Editing a minibinder against a Pseudomonas DUF4265 protein

The target is a DUF4265 domain-containing protein from Pseudomonas.

Target sequence: MPTTILYSDLENAFFWSSSATRLQAEAFICLATGKTYFRGDDELDELPDDIEDGSRYVLVPGKNDLDLGRALVMRFTYRNAPHLEDRILDIFRRKGAYSRFKDLLLANDLLDSWHEYENQAVREALEEWASENGLAVRHGTLD

Starting binder: NNMTKKERKKEFLRRQRIVYELTKQLPEPQASLFLFEKDDYVEEIQDDDSDENLDAQIEKIIELSERVEEQIAKDNQ

Structure prediction before any mutation:
Amino acid sequence: MPTTILYSDLENAFFWSSSATRLQAEAFICLATGKTYFRGDDELDELPDDIEDGSRYVLVPGKNDLDLGRALVMRFTYRNAPHLEDRILDIFRRKGAYSRFKDLLLANDLLDSWHEYENQAVREALEEWASENGLAVRHGTLD
Amino acid sequence: NNMTKKERKKEFLRRQRIVYELTKQLPEPQASLFLFEKDDYVEEIQDDDSDENLDAQIEKIIELSERVEEQIAKDNQ
């Protein structure tokens, strides 16, 4: 039977791994147990000594590894708001892009649509990634 | 401030986790709106991880967490 991980744990690991590369945040899953481990704060005391063993632990991807950052914004735009494409391209060429993207979504009544699109894209990408790595994803609200 | 660069990065990551956990107490899309601001801070650090910029983004994410806490308190009124 494949090792099981809760979707919420996978999503938390994805969130951690989605920080900037320069912040050096990494999340791992133990393939035998489904337990998550985090590097980026006091990691030496909480990480297994063999954390670098790729046969036992898999590194969890971040949003840019799975094309869920700017690439996702552009896919959403093409499918749901192609008339805004030039404005969104300009937004992501400048500082503060996510806040300006939010303002554009609000002004065009697209915020709820974006939220649903992003959540579905993230869920699908994480479930596919987990399956490729021999992990069975379980959805639960039993905390 | 006498933090090393490594300590600054750890402080930002800790504050990011605090914001993330706090936003779970908010309904969507409010939670997502606050997380958009955090994403801009992360992008600033990717562009520039000097000590000065790290300190600036740490200040911003602390202020963000305070605004999230205020919104949670308001929703509980």
């Amino acid at each position: 039977m494949p090792t099981t991980i809760l979707y919420s744990d996978l999503e938390n690991a994805f969130f951690w791994s989605s920080s900037a590369t320069r912040l050096q945040a990494e999340a791992f899953i133990c393939l035998a147990t489904g337990k998550t481990y985090f590097r980026g704060d006091d990691e030496l005391d909480e990480l297994p000594d063999d954390i670098e063993d790729g046969s036992r632990y898999v590194l969890v991807p971040g949003k840019n590894d799975l094309d869920l950052g700017r690439a996702l914004v552009m896919r959403f735009t093409y499918r749901n708001a192609p008339h805004l494409e030039d404005r969104i391209l300009d937004i992501f060429r400048r500082k503060g892009a996510y806040s300006r993207f939010k303002d554009l979504l609000l002004a065009n009544d697209l915020l709820d649509s974006w939220h649903e699109y992003e959540n579905q894209a993230v869920r699908e990408a994480l479930e596919e990634w987990a399956s490729e790595n021999g992990l069975a994803v379980r959805h639960g609200t039993l905390d | 401030n006498n933090m090393t660069k490594k300590e600054r990065k750890k402080e930002f990551l800790r504050r990011q986790r605090i914001v993330y956990e706090l936003t779970k107490q908010l309904p969507e899309p409010q939670a997502s709106l606050f997380l958009f601001e955090k994403d801009d801070y992360v992008e600033e650090i990717q562009d520039d991880d000097s000590d000065e910029n790290l300190d600036a983004q740490i200040e911003k994410i602390i202020e963000l967490s305070e605004r999230v806490e205020e919104q949670i308190a308001k929703d509980n009124q």

All structures and effects on binding described here are inferred by computation, not measured.

Step 1. F12W/D48Y is expected to hurt badly, so the starting design remains the running best. Binder F12, in helix 1, rests against target L23, while binder D48, in a loop, only grazes target R22. The variant cannot be placed reliably on the target. Tryptophan may be too bulky beside target L23, but the edits cannot be judged separately.

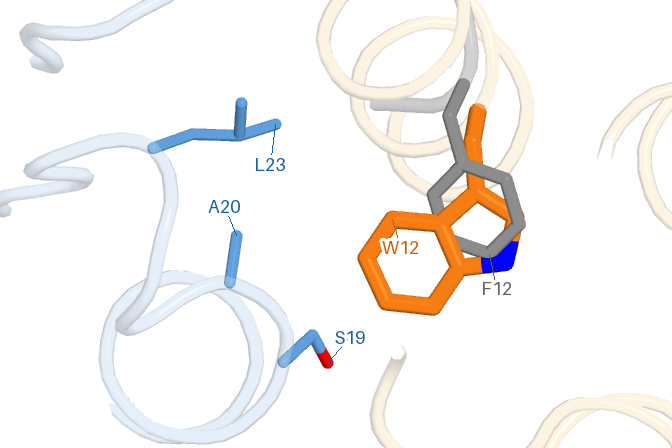
F12W beside target S19, A20 and L23, with the old side chain gray, the new one orange and target residues blue. Each close-up shows one of several predicted models, with close polar atoms joined by dashes; the text follows the consensus of the predictions, so the two can differ.

Step 2. K10E/K24E is expected to hurt greatly and is dropped. Binder K10 forms a salt bridge with target D42, and binder K24 hydrogen-bonds to target N12. No dependable complex emerges after the charge reversals. Plausibly, glutamate at binder position 10 turns attraction to the acidic target loop into repulsion.

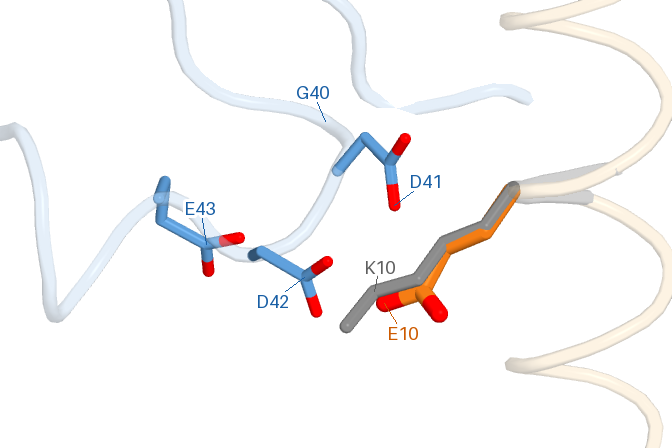
K10E, overlaid on the earlier pose, near target G40, D41, D42 and E43.

Step 3. Making V42Y/D47E is expected to hurt severely, and neither edit stays. Binder V42, in helix 2, fits against target S19 and A20, while binder D47 just brushes target R22. The variant's placement is uncertain, but a site that suits valine may lack room for an aromatic ring.

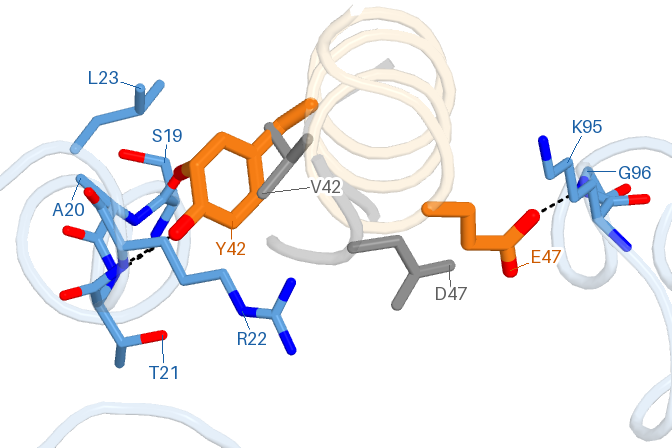
V42Y/D47E with target S19, A20, R22 and K95 among the residues shown.

Step 4. Q16R/F36L is expected to help and becomes the running best. Binder Q16 touches target F15 and hydrogen-bonds to target S19. Arginine keeps the former contact and bonds instead to the backbone of target F15, W16 and S18, a natural role for a side chain rich in hydrogen-bond donors. Binder L36 occupies the same hydrophobic site as phenylalanine, among target Y98, F101, K102 and W114. Elsewhere, binder E37 gains a salt bridge with target K102, though binder K38 comes near the similarly charged target K63. Either edit could supply the benefit.

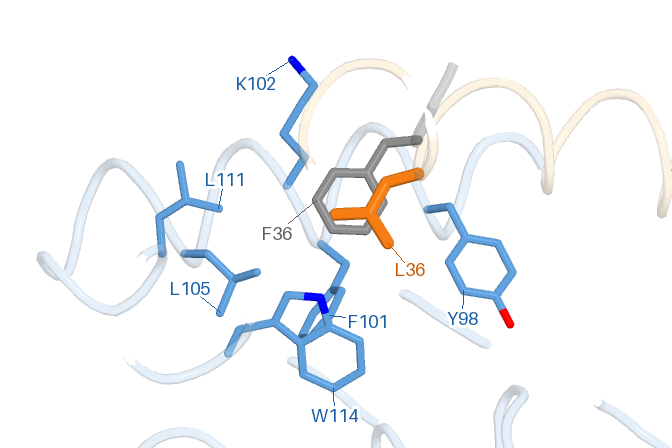
F36L among target Y98, F101, K102 and W114.

Step 5. Little change is expected from E37D/Y41M, which is not carried forward. The shorter acid at binder position 37 still forms the salt bridge with target K102, and neither residue at binder position 41 engages the target consistently. Binder L36 loses contact with target Y98 and W114 at no evident net cost.

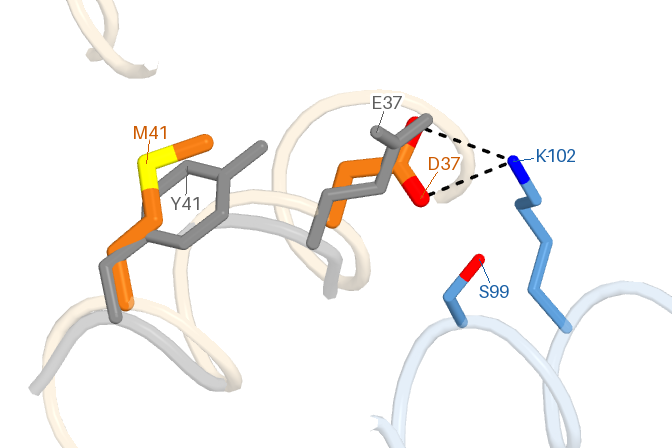
E37D/Y41M with target S99 and K102.

Step 6. The pair R17F/R67K is expected to help, and joins Q16R/F36L in the running best. Going into this step, binder R17 forms salt bridges with target D41 and E43 and touches target L44. Phenylalanine instead nestles against target N12, F15, W16 and F38. Covering this largely aromatic patch may be worth more than salt bridges that compete with water. Binder position 67, in helix 3, has no lasting target contact either way, so R17F is the likelier cause, although it is not tested alone.

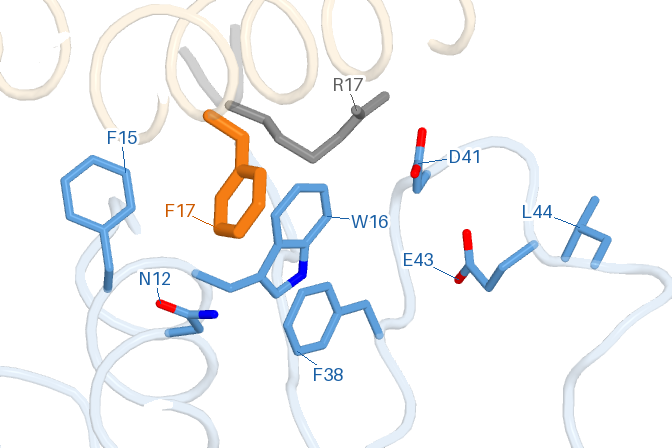
R17F with target N12, F15, W16, F38, D41, E43 and L44.

Step 7. Y20L/L33K is expected to hurt sharply and is discarded. Binder Y20 lies against target N12 and F15 and hydrogen-bonds to the asparagine, while binder L33 meets target K102, L106 and L111. The variant has no trustworthy pose, but both edits are suspect: leucine cannot make tyrosine's hydrogen bond, and lysine would bring positive charge to a greasy patch beside another lysine.

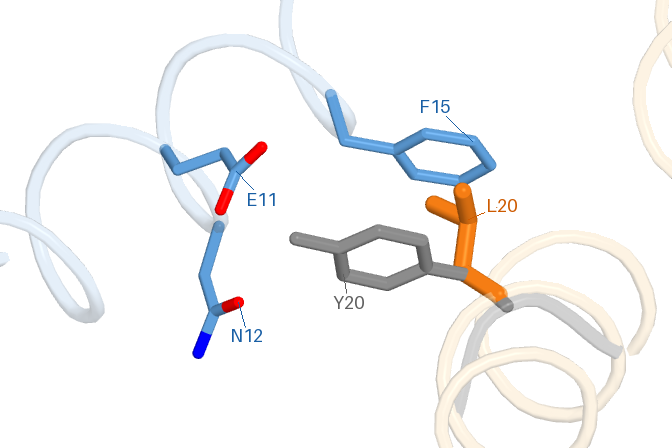
Y20L, superimposed on the earlier pose, near target E11, N12 and F15.

Step 8. With E21K/E44R, the change is expected to hurt a great deal, so the running best stands. Binder position 21 only skims target N12 before and after. Binder E44 has a salt bridge with target K95, whereas arginine finds no stable partner, perhaps because the positive charges repel. Binder K24 also trades its hydrogen bond to target N12 for a salt bridge with target E11.

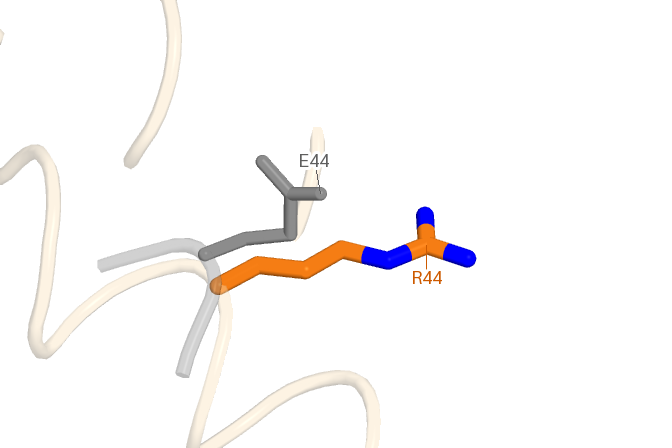
E44R, with the old binder overlaid on the new pose and no target residue near enough to draw.

Step 9. R16Y/E37T is expected to make little difference and is not kept. Like arginine, binder Y16 touches target F15 and bonds to its backbone, but it exchanges the backbone bonds to target W16 and S18 for bonding to target S19. Binder T37 gives up the salt bridge with target K102 while still lying against it and target S99. Neither original charge appears essential, though the edits could offset each other.

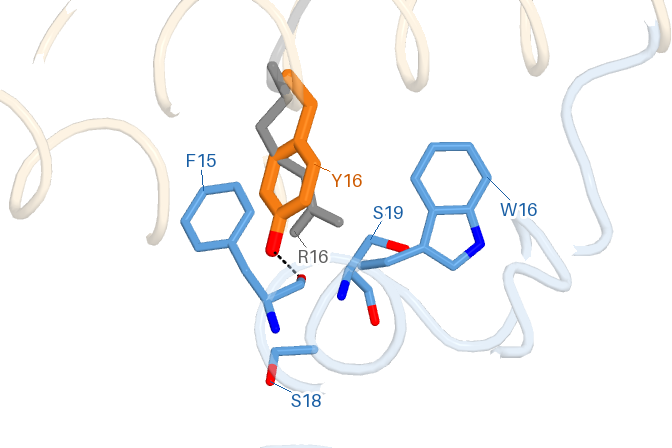
R16Y beside target F15, W16, S18 and S19.

Step 10. K24E/E37Q is set aside because it is expected to hurt heavily. In the running best, binder K24 hydrogen-bonds to target N12 and binder E37 pairs with target K102; the variant's contacts cannot be assigned reliably. Since step 9 tolerates losing that salt bridge, suspicion falls on K24E, shared with step 2. An acid here might be repelled by target E11.

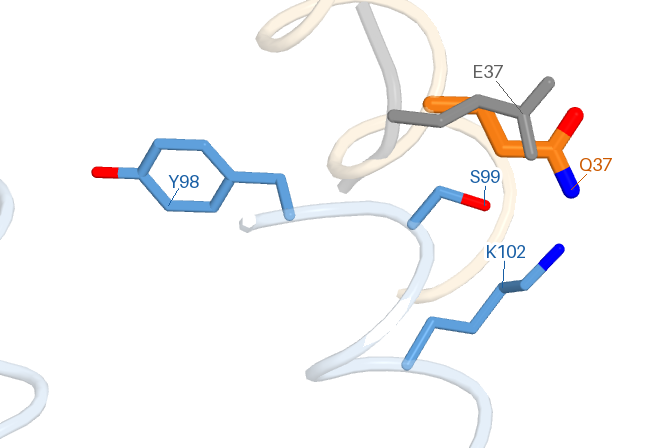
E37Q, placed on the earlier pose, with target Y98, S99 and K102.

Step 11. Together, L35Y/D39T are expected to hurt badly, and both are dropped. Binder L35 makes only glancing contact with target F15, while binder D39 forms a salt bridge with target K63 and leans on target Y98. No convincing arrangement is found for the variant. Threonine's lack of charge, tyrosine's bulk or both could be responsible.

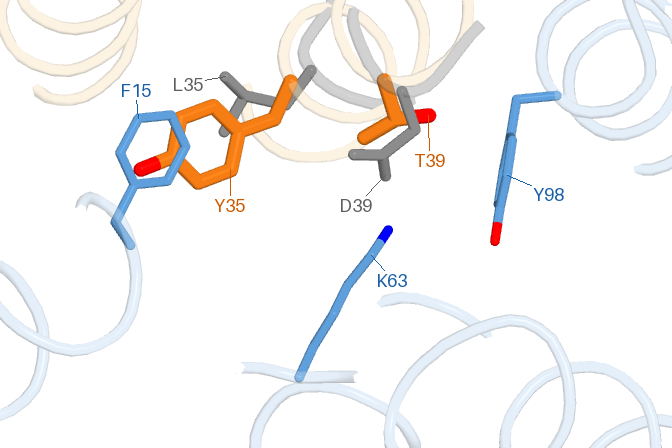
L35Y/D39T, overlaid on the earlier pose, with target F15, K63 and Y98.

Step 12. S32H/D40H is expected to hurt severely, leaving the running best unchanged. Binder S32 hydrogen-bonds to target H115, and binder D40 to the backbone of target A97, Y98 and S99. A small acid suits the exposed backbone NH groups at the start of a helix, and histidine is probably a poor substitute. The variant's pose is unresolved, however, and crowding at binder position 32 could also matter.

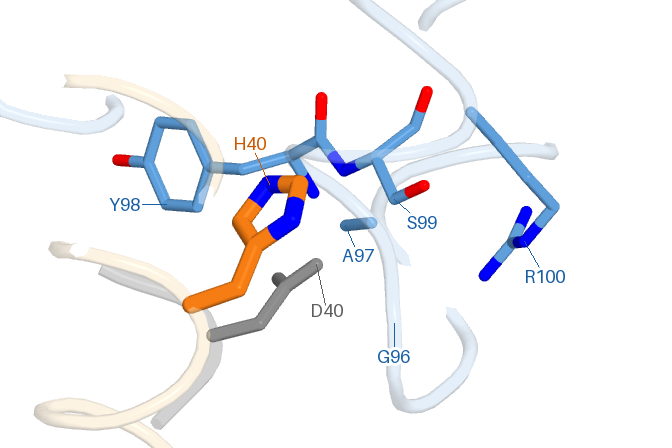
D40H, set on the earlier pose, near target G96, A97, Y98 and S99.

Step 13. Introducing D40P/E44Y is expected to hurt greatly, so the pair is left behind. The binder adopts a different pose in which neither new residue holds on to the target. Gone are the bonds from binder D40 to the target backbone and the salt bridge from binder E44 to target K95. Proline may also distort the binder's helix 2.

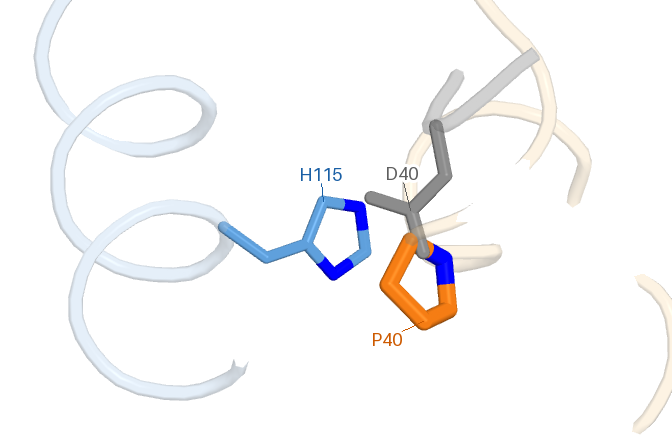
D40P with target H115, the old binder overlaid on the new pose.

Step 14. R14Q/L36K is expected to hurt by a wide margin and is rejected. Binder R14 has no regular target partner, whereas binder L36 sits among target F101, K102 and W114. With no reliable model of the new complex, the likeliest explanation is the cost of burying a positive charge in this mostly hydrophobic site.

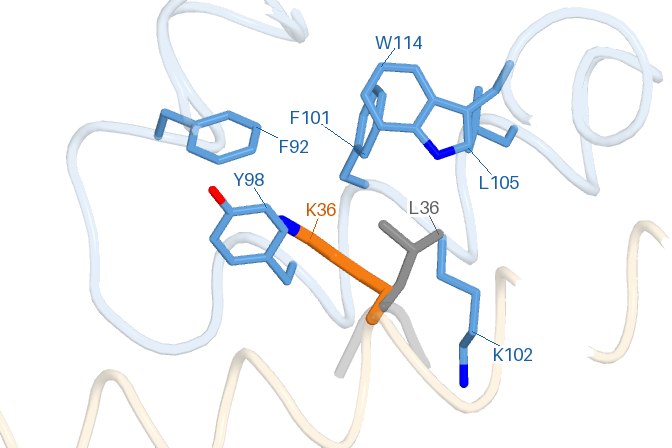
L36K, superimposed on the earlier pose, among target Y98, F101, K102 and W114.

Step 15. The combination R16Y/D49W is expected to hurt strongly and goes no further. Of the target residues that binder R16 holds, tyrosine retains only W16. In the binder's loop, W49 touches target R22 and L23 but lacks aspartate's salt bridge with that arginine. The pose shifts, separating binder K9 from target R22 and binder F12 from target L23. Because R16Y is tolerated in step 9, D49W or the pairing is the more probable cause.

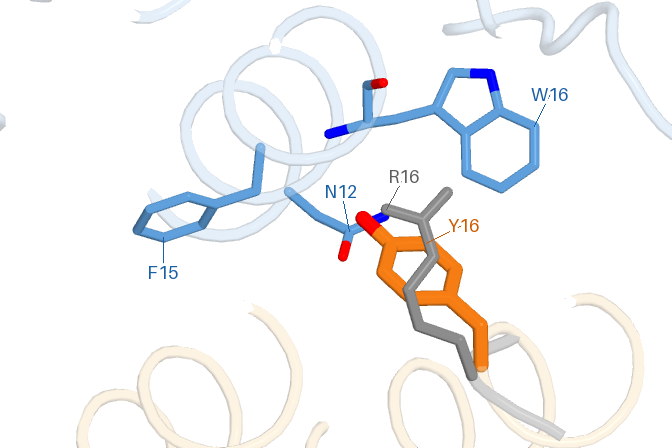
R16Y near target N12, F15 and W16, with the old binder placed on the new pose.

Step 16. L13F/K24Y is expected to hurt badly; neither edit is retained. Binder L13 tucks against target W16, L23 and A25, and binder K24 bonds to target N12. Where the variant would sit is unclear. Phenylalanine may overfill the leucine's space, and tyrosine may not reproduce the flexible lysine's hydrogen bond.

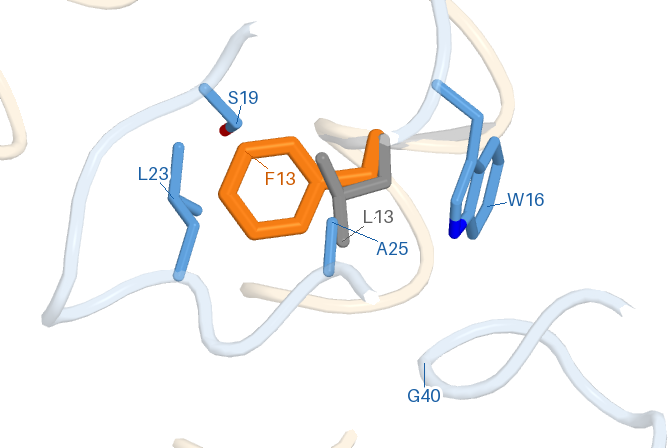
L13F, overlaid on the earlier pose, among target W16, L23 and A25.

Step 17. E43D/D47H is expected neither to help nor to hurt appreciably, and the running best stays. Shortening binder E43 removes its salt bridge with target R70 and leaves only faint contact with target Y98. Binder position 47 goes from grazing target R22 and K95 to bonding to the arginine through its own backbone. These changes may be minor, or they may cancel.

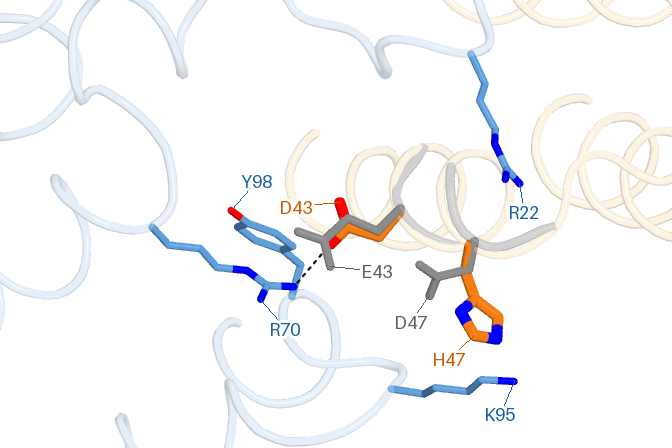
E43D/D47H with target R22, R70, K95 and Y98.

Step 18. Y20L/E37V is expected to hurt sharply and is not adopted. The new side chains cannot supply binder Y20's hydrogen bond to target N12 or binder E37's salt bridge with target K102, and no credible complex is predicted. Binder position 37 accepts other residues in steps 5 and 9, while Y20L also features in step 7, pointing toward the lost tyrosine without isolating it.

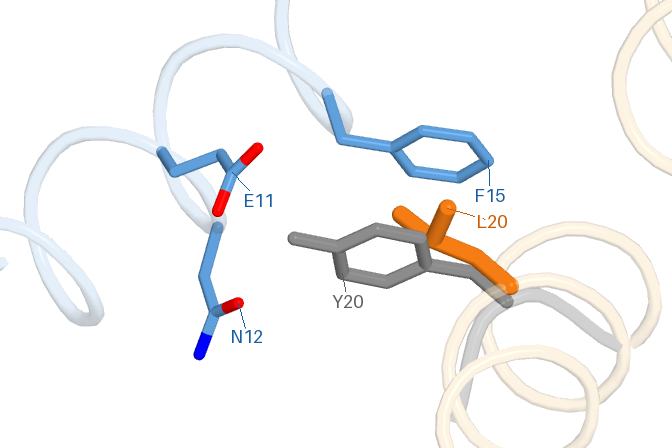
Y20L, set on the earlier pose, beside target E11, N12 and F15.

The best design overall comes from step 6 and carries Q16R/R17F/F36L/R67K. Together these edits are expected to help greatly relative to the start.

Final binder: NNMTKKERKKEFLRRRFIVYELTKQLPEPQASLFLLEKDDYVEEIQDDDSDENLDAQIEKIIELSEKVEEQIAKDNQ

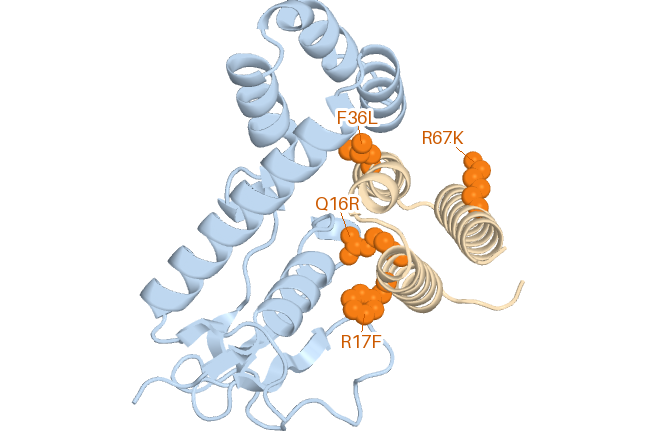
The final complex, with the target pale blue, the binder pale orange and side chains changed from the start as orange spheres.

On binder helix 1, the predictions favor covering the target's aromatic patch around F15, W16 and F38. That suggests phenylalanine at binder position 17, leucine at 13 and a large hydrogen-bond donor at 16 that reaches the target backbone, such as arginine or, in some settings, tyrosine. Binder Y20 and K24 supply hydrogen bonds to target N12, and binder F12 covers target L23.

On binder helix 2 and the following loop, they favor hydrophobic side chains at 33 and 36 and compact ones at 32 and 42. Acids complete the interface: binder D40 meets the start of a target helix, while binder D39, E44 and D49 pair with target K63, K95 and R22, respectively. Binder positions 37, 41, 43 and 47 appear more permissive.

The predictions disfavor lysine at the binder's hydrophobic positions, reversing the charge of binder K10, K24 or E44, replacing binder Y20 or D40, and adding bulk at binder positions 12, 13 or 42. Since every edit comes paired with another, each of these preferences remains an inference.